# Side-chain changes in a minibinder against a Burkholderiales PEP-CTERM protein

The target was a PEP-CTERM protein-sorting domain-containing protein from Burkholderiales, possibly just one domain of it. The site was built mostly from loops, with a few strand residues, and mixed hydrophobic side chains with glycines and acidic groups.

Target sequence: MKSPAQRLALAAAALLFSLAAHADPEVYPTPGTPAPATSFVAAASGQLKAFYTGQAGGLTNLLGARINGVDGAIGLSNHGSAYGDSFVLGTVAAGDSLVFFIDIDGSGVRFYSDPALNSDGVNHAWASTYAGDALVPAGTHVAFEDLEGGGDLNYRDHSFVFQISAVPEPASWALLLAGAAVLARRRPRR

Starting binder, 64 residues: QSDDDRSLFRKISRLLREYDREHGRDHEYHDDDIDPILANAPGLSPEERERFYRFMRRQFRRRQ

A model of the two together, with the target as the first chain:
Amino acid sequence: MKSPAQRLALAAAALLFSLAAHADPEVYPTPGTPAPATSFVAAASGQLKAFYTGQAGGLTNLLGARINGVDGAIGLSNHGSAYGDSFVLGTVAAGDSLVFFIDIDGSGVRFYSDPALNSDGVNHAWASTYAGDALVPAGTHVAFEDLEGGGDLNYRDHSFVFQISAVPEPASWALLLAGAAVLARRRPRR
Amino acid sequence: QSDDDRSLFRKISRLLREYDREHGRDHEYHDDDIDPILANAPGLSPEERERFYRFMRRQFRRRQ
């Protein structure tokens, strides 16, 4: 069992690490304009896993994915998750079509990353590439709008990075370790 | 999702955007925001007001 001093040191290091290593949330560059629609396709077979990256939304929403039109698991609340928390959305095969969604808790309303599925006709999701950090691996960043009509279209209400883990494939572990090593080497003297 | 749910959420979305604009708040809501938001919601039926109140009570953060 770790000593009280070690516990405090680990907590302090984690806090400092979180402040220093916590990536700034990716900021949508053209707020007020709907983001371009993005199609998502599984590049590999394995577990579709989301890593929470943040929120600035007042509403609680839960994340899910449709995999070839079928709902996977739903979770990763924007108000119950910490940066870097992960959630398995489902199992995918390479080539599977992916559509992400948020369920607005208590409303009966869902918004999709495919604007054709949204009854307001608005794209509620923005995607970008994320290089990763110590807590969230490299992958595809996705960020949502949770209001009817898209709200202020700043895409900050629920965000995450997803990747596909081919468990237990050694290559998948190597990519994860390489991402962590790149982040460690990219911590240059500031 | 039903037409009634979507219709109410459309009204909720508009009212929350108006509240944010008027008060300069980000998207984070607390439970002491509920009464001011409802005071600014004259276009809701009594049933809609109760549903909106319950929605906010479920959603909004307790002040720390």
């Amino acid at each position: 069992m770790k000593s009280p001093a070690q516990r405090l040191a680990l907590a302090a290091a984690a806090l400092l690490f979180s402040l220093a290593a916590h990536a700034d949330p990716e900021v949508y560059p053209t707020p007020g304009t709907p983001a371009p629609a993005t199609s998502f396709v599984a590049a590999a077979s394995g577990q579709l896993k989301a890593f929470y990256t943040g929120q600035a939304g007042g509403l609680t929403n839960l994340l899910g994915a449709r995999i070839n039109g079928v709902d996977g698991a739903i979770g990763l609340s924007n108000h119950g998750s910490a940066y870097g928390d992960s959630f398995v959305l489902g199992t995918v095969a390479a080539g599977d079509s992916l559509v992400f969604f948020i369920d607005i808790d208590g409303s009966g309303v869902r918004f999709y990353s495919d604007p054709a599925l949204n009854s307001d006709g608005v794209n509620h999701a923005w995607a970008s590439t994320y290089a990763g950090d110590a807590l969230v691996p490299a992958g595809t960043h996705v960020a949502f709008e949770d209001l009817e009509g898209g709200g202020d279209l700043n895409y900050r209400d629920h965000s995450f990075v997803f990747q596909i883990s081919a468990v237990p494939e050694p290559a998948s572990w190597a990519l994860l370790l390489a991402g962590a090593a790149v982040l460690a080497r990219r911590r240059p003297r500031r | 999702q039903s037409d009634d749910d979507r219709s109410l959420f459309r009204k909720i979305s508009r009212l929350l955007r108006e509240y944010d604009r008027e008060h300069g708040r980000d998207h984070e809501y607390h439970d002491d925001d509920i009464d001011p938001i409802l005071a600014n919601a004259p276009g809701l039926s009594p049933e809609e007001r109760e549903r909106f109140y319950r929605f906010m009570r479920r959603q909004f953060r307790r002040r720390q």

All structures and binding changes here were computed, and none was measured at the bench. Each design was made from the best one so far, called the parent, and compared with it. Substitutions always refer to the binder.

## Gln1Asn, Tyr29Thr and Arg58Lys

The binder's N-terminal Gln1 grazed target Gly108, loop residue Tyr29 rested on target Gly58, and Arg58 in helix 3 formed a salt bridge with target Asp105. Shortening all three gave a large predicted loss. No reliable complex emerged. Threonine lacks tyrosine's flat face and lysine offers fewer hydrogen bonds than arginine, but no single substitution could be blamed.

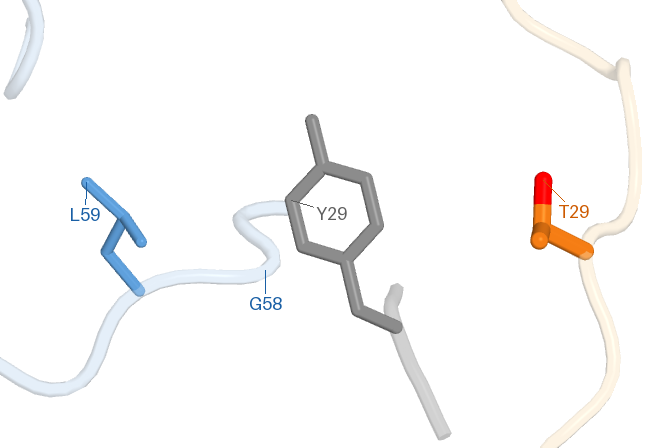
Tyr29Thr beside target Gly58 and Leu59, with the old side chain gray, the new one orange and target residues blue. Only one of the repeated predictions is pictured each time, with dashes for its possible hydrogen bonds; the description keeps to bonds found in a majority of the models.

## Gln1Leu, Phe55Tyr and Arg58Glu

Here the substitutions at Gln1 and Arg58 accompanied one at Phe55, a helix 3 residue lying against target Leu59, Ile104 and Gly106. Predicted binding was sharply reduced, and the binder's placement became uncertain. Glutamate could have repelled target Asp105, or the added hydroxyl could have suited the hydrophobic patch poorly; the design did not separate these effects.

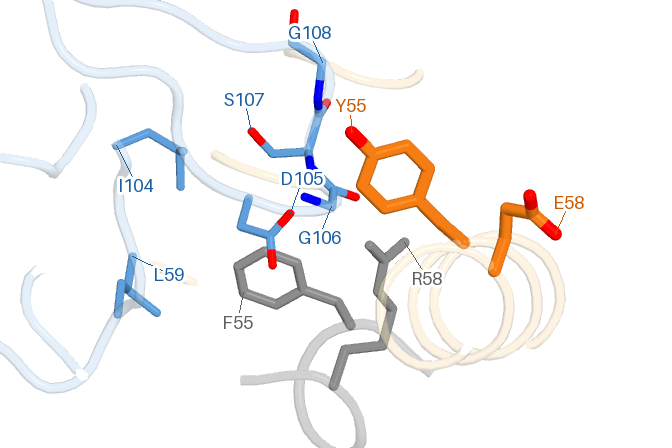
Phe55Tyr and Arg58Glu near target Leu59, Ile104, Asp105 and Gly106.

## His27Asp

His27, in a binder loop, made only glancing contact with target Ala56, Gly57 and Asp152. Aspartate there was predicted to impair binding severely. There was no trustworthy bound structure to inspect, though a carboxylate near the target's aspartates was a plausible cause.

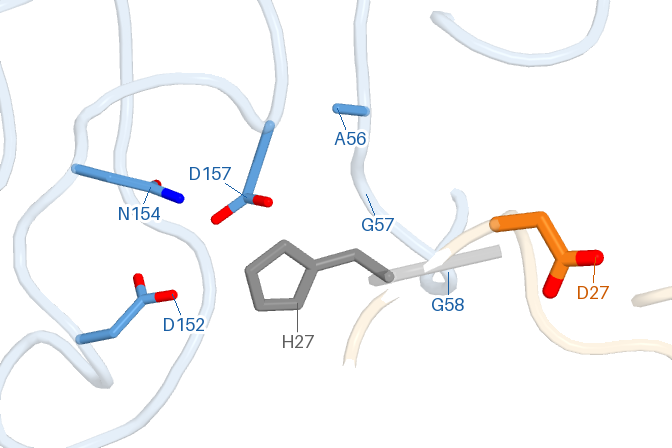
His27Asp with target Ala56, Gly57, Asp152 and Asp157.

## Arg10Asn, His27Lys and Arg61Leu

Arg10 in helix 1 lay against target Glu148 and formed a salt bridge with it. His27 sat at the interface's edge, as did Arg61 in helix 3, which brushed target Gln55 and His79. Replacing the three brought a steep predicted loss, with no dependable binding mode. Removing the salt bridge may have contributed, and lysine at position 27 could not be judged separately.

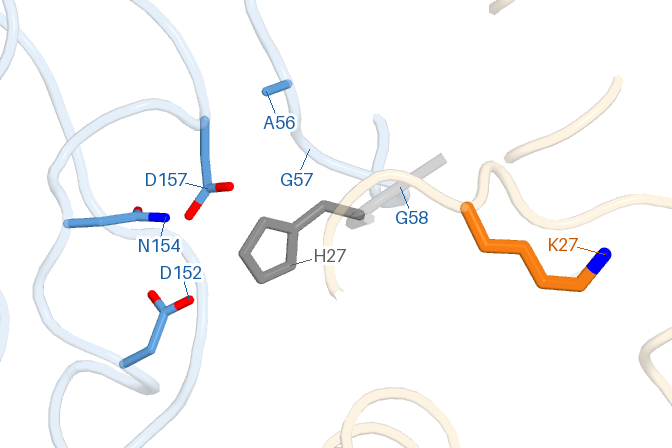
His27Lys near target Ala56, Gly57, Gly58 and Asp152.

## Arg58Asp

This design changed only the binder arginine that paired with target Asp105. Predicted binding was greatly reduced. The complex could not be modelled with confidence, probably because an attractive charge pair had become a repulsive one. The earlier glutamate design fitted that reading too.

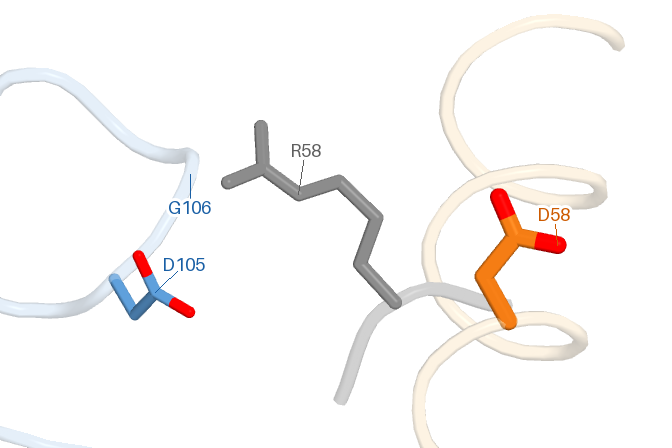
Arg58Asp opposite target Asp105 and Gly106.

## Leu16Val

Leu16 in helix 1 only just reached target Leu59. Trimming it to valine was predicted to impair binding heavily and left the docking unresolved. So light a contact hardly explained this, although β-branched valine is less comfortable in a helix and may have disturbed the binder's own packing.

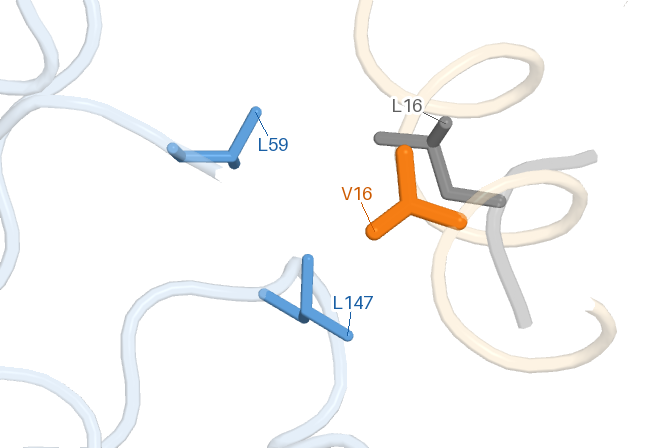
Leu16Val alongside target Leu59 and Leu147.

## Asp5Ala

Asp5, early in helix 1, skimmed target Ser107, Gly108 and Val109. With alanine in its place, the predicted loss was large. No convincing complex was found, and the aspartate's faint contacts did not explain why.

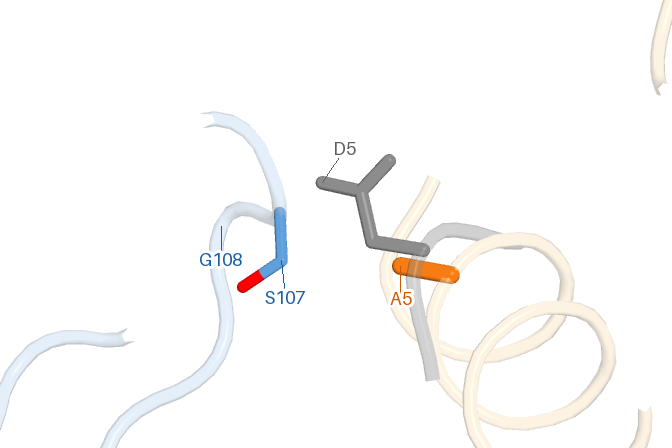
Asp5Ala next to target Ser107 and Gly108.

## Phe55Arg

The binder's Phe55 ring covered target Leu59, Ile104 and Gly106. Exchanging it for arginine was predicted to impair binding drastically. The binder had no well-defined position afterward. A charged group was probably a poor replacement on this nonpolar surface, even with target Asp105 nearby.

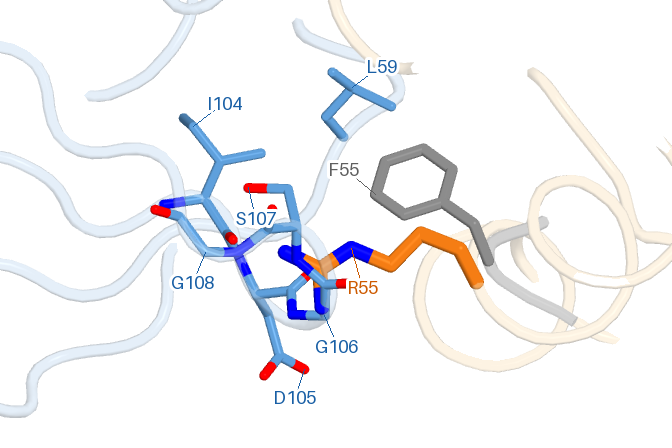
Phe55Arg among target Leu59, Ile104, Asp105 and Gly106.

## Asp26Lys

Asp26, in a binder loop, had no consistent contact with the target. Reversing its charge was predicted to improve binding, and this design became the parent.

Lys26 itself only grazed target Ala56, but its neighbor Arg25 gained a salt bridge with target Asp157. Removing a negative charge may have freed Arg25 or eased the loop's approach to the acidic patch.

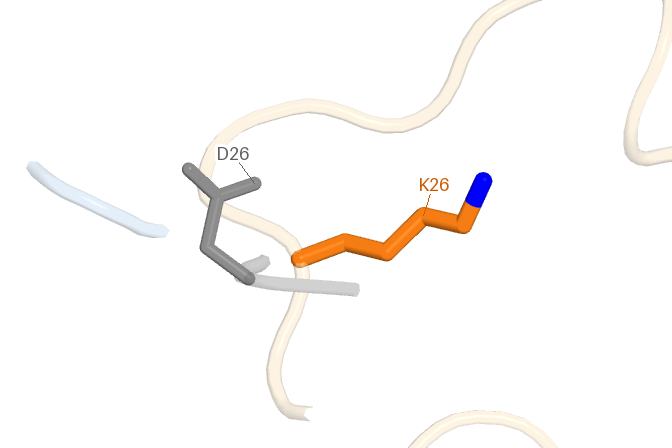
Asp26Lys, with no target residue near enough to be drawn.

## Phe9Gly, Glu28Gly and Gln59Ile

Phe9 in helix 1 nestled among target Leu59, Ile104, Ser107, Val109, Phe111 and Leu147. Loop residue Glu28 brushed target Gly58. The binder's Gln59, in helix 3, leaned on target Leu59 and Thr60, hydrogen bonding to the Thr60 side chain and the backbones of Thr60 and Asp105.

Together the substitutions produced a major predicted loss, with no credible bound arrangement. Glycine removed the ring and isoleucine could not make those hydrogen bonds, so either might have been enough.

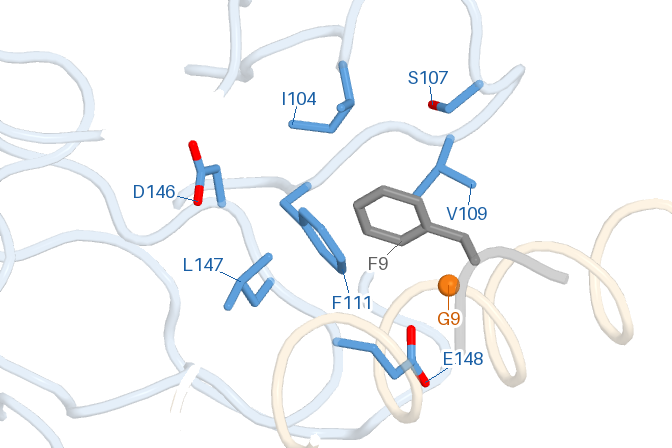
Phe9Gly facing target Ile104, Val109, Phe111 and Leu147.

## Phe9Leu

Here only Phe9 changed, keeping a nonpolar side chain for the pocket around target Ile104, Val109 and Phe111. Predicted binding was strongly reduced, and the fit could not be established. Hydrophobicity alone seemed insufficient: the pocket probably needed the ring's size and flat shape, which glycine also lacked.

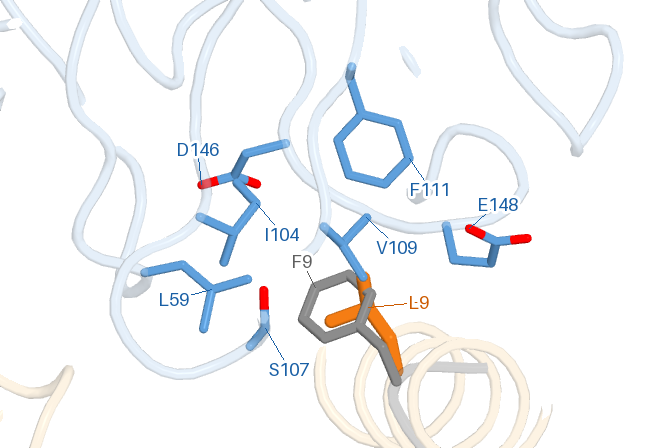
Phe9Leu with target Leu59, Ile104, Val109 and Phe111.

## Asp5Ala with Lys26 present

Asp5 still lightly touched target Ser107, Gly108 and Val109, now in the parent carrying Lys26. This time alanine gave a predicted gain and was carried forward.

Ala5 kept the same faint contacts, while the binder's Arg17 added a hydrogen bond to the backbone of target Gly151. The local contacts did not explain the reversal. Perhaps the starting complex was too marginal to tolerate a change that became useful once Lys26 was present.

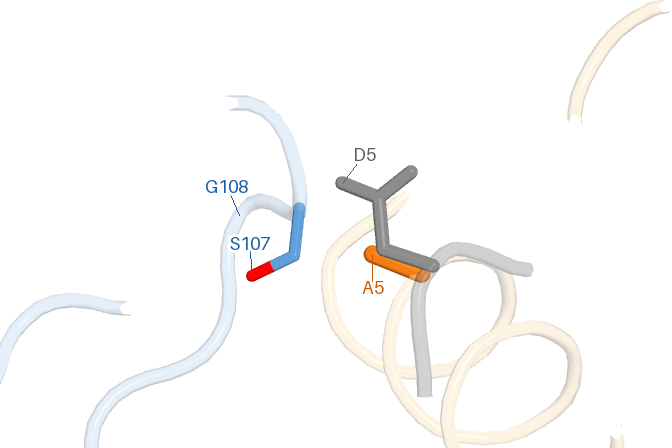
Asp5Ala close to target Ser107 and Gly108.

## Arg25Leu

In the parent, the binder's loop residue Arg25 formed salt bridges with target Asp152 and Asp157. Leucine was predicted to impair binding, so arginine stayed. Leu25 kept only a marginal contact with Asp152, and losing both charge pairs was the likely cost.

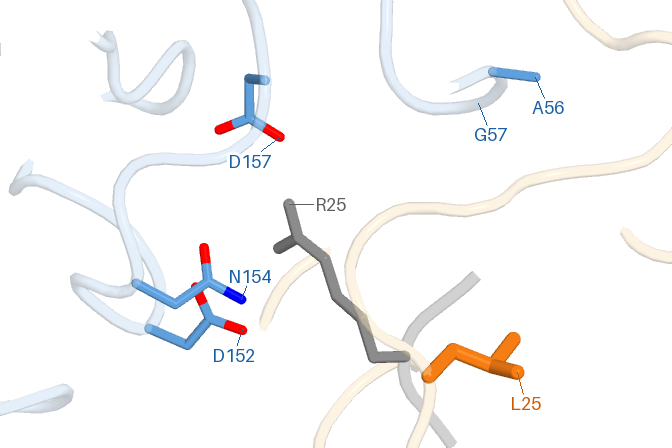
Arg25Leu beside target Asp152, Asn154 and Asp157.

## His27Asp with Ala5 and Lys26 present

The binder's His27 now sat loosely against target Gln55, Ala56, Gly57, Gly58 and His79. Aspartate again brought a large predicted loss and no settled complex. Failure in both backgrounds suggested that this loop tolerated added negative charge poorly, although losing the histidine ring could also have mattered.

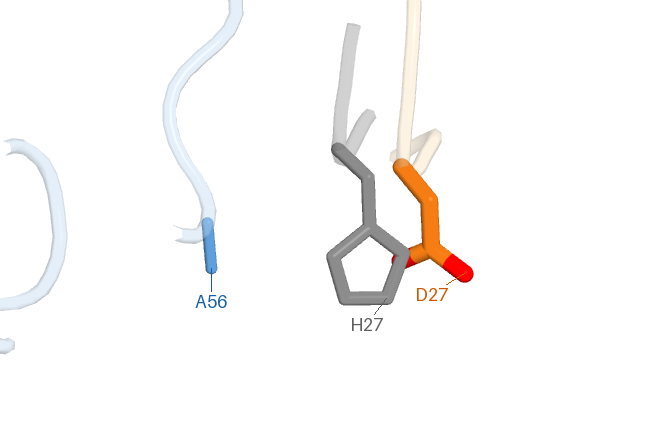
His27Asp next to target Ala56.

## Arg6Glu

Arg6 in helix 1 rested on target Ser119 and hydrogen bonded to it. With glutamate, predicted binding was far lower, and no orientation could be trusted. Arg6 had paired with target Glu148 in the starting design, so repulsion from that acid was one possible reason.

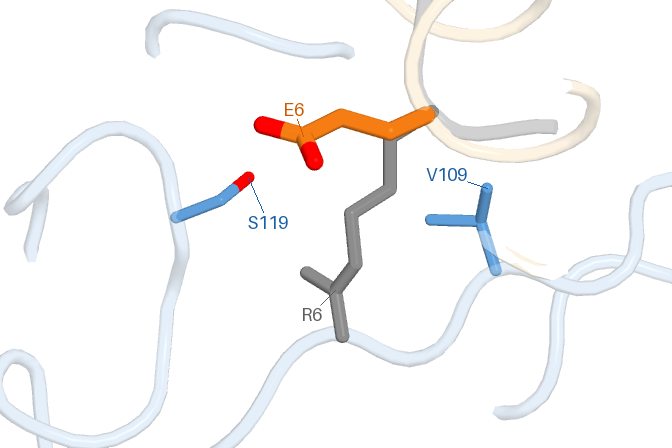
Arg6Glu near target Val109 and Ser119.

## Leu15Ala, Asp20Ala and Phe60Ile

Leu15 and Asp20 in helix 1 had no lasting target contacts, and Phe60 in helix 3 only brushed target Leu59. The three substitutions together gave a large predicted gain and were kept.

None of the new side chains consistently touched the target. Elsewhere, the binder's Arg25 gained a hydrogen bond to the backbone of target Ala56, while Arg62 settled against target Thr60 and formed a salt bridge with target Asp105. The binder's Arg6 lost its hydrogen bond to target Ser119, and Arg17 and Tyr29 lost their packing against target Leu147 and Leu59, respectively. Repacking within the binder or removal of another negative charge may have helped, but no one substitution could be credited.

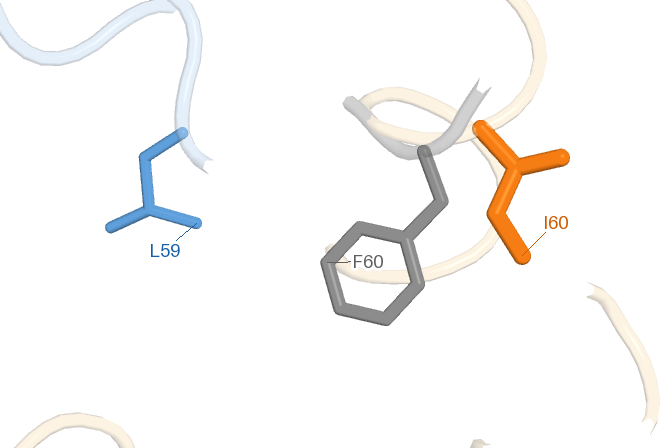
Phe60Ile near target Leu59.

## The resulting binder

The best design carried Asp5Ala, Leu15Ala, Asp20Ala, Asp26Lys and Phe60Ile. Its interface was modelled with confidence, and its predicted binding was much improved over the start.

Final sequence: QSDDARSLFRKISRALREYAREHGRKHEYHDDDIDPILANAPGLSPEERERFYRFMRRQIRRRQ

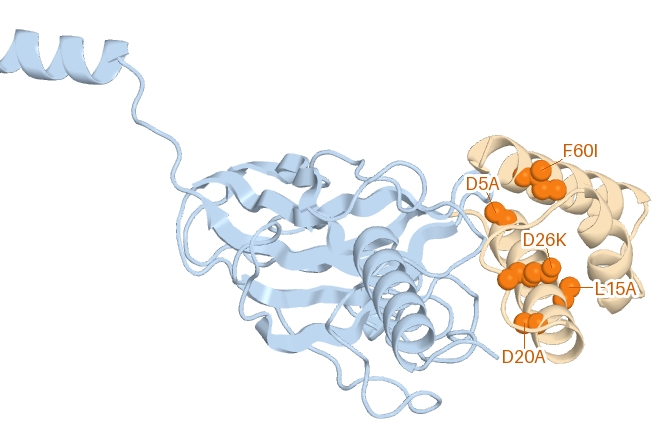
The whole final complex, with the target pale blue, the binder pale orange and side chains that differ from the start as orange spheres.

## What this target wants from a binder

The predictions favored phenylalanine at binder positions 9 and 55, covering the hydrophobic surface around target Leu59 and Ile104, and leucine at 16 beside them. Leucine at 9, arginine at 55 and valine at 16 each caused a large predicted loss.

Around that center, they favored arginines facing the target's acids: binder Arg25 against Asp152 and Asp157, and binder Arg58, joined by Arg62, against Asp105. The binder's Ser13, Arg17 and Gln59 hydrogen bonded to the target backbone, while Arg10 and Tyr29 lay against target Glu148 and Gly58, though none of these five was tested alone.

The clearest thing to avoid was an acidic side chain at binder positions 6, 27 or 58, and lysine was preferred to aspartate at 26. Every predicted gain came from positions with little or no direct contact, so the predictions favored keeping the central contacts and varying their surroundings, remembering that a substitution such as Asp5Ala could help in one parent and hurt in another.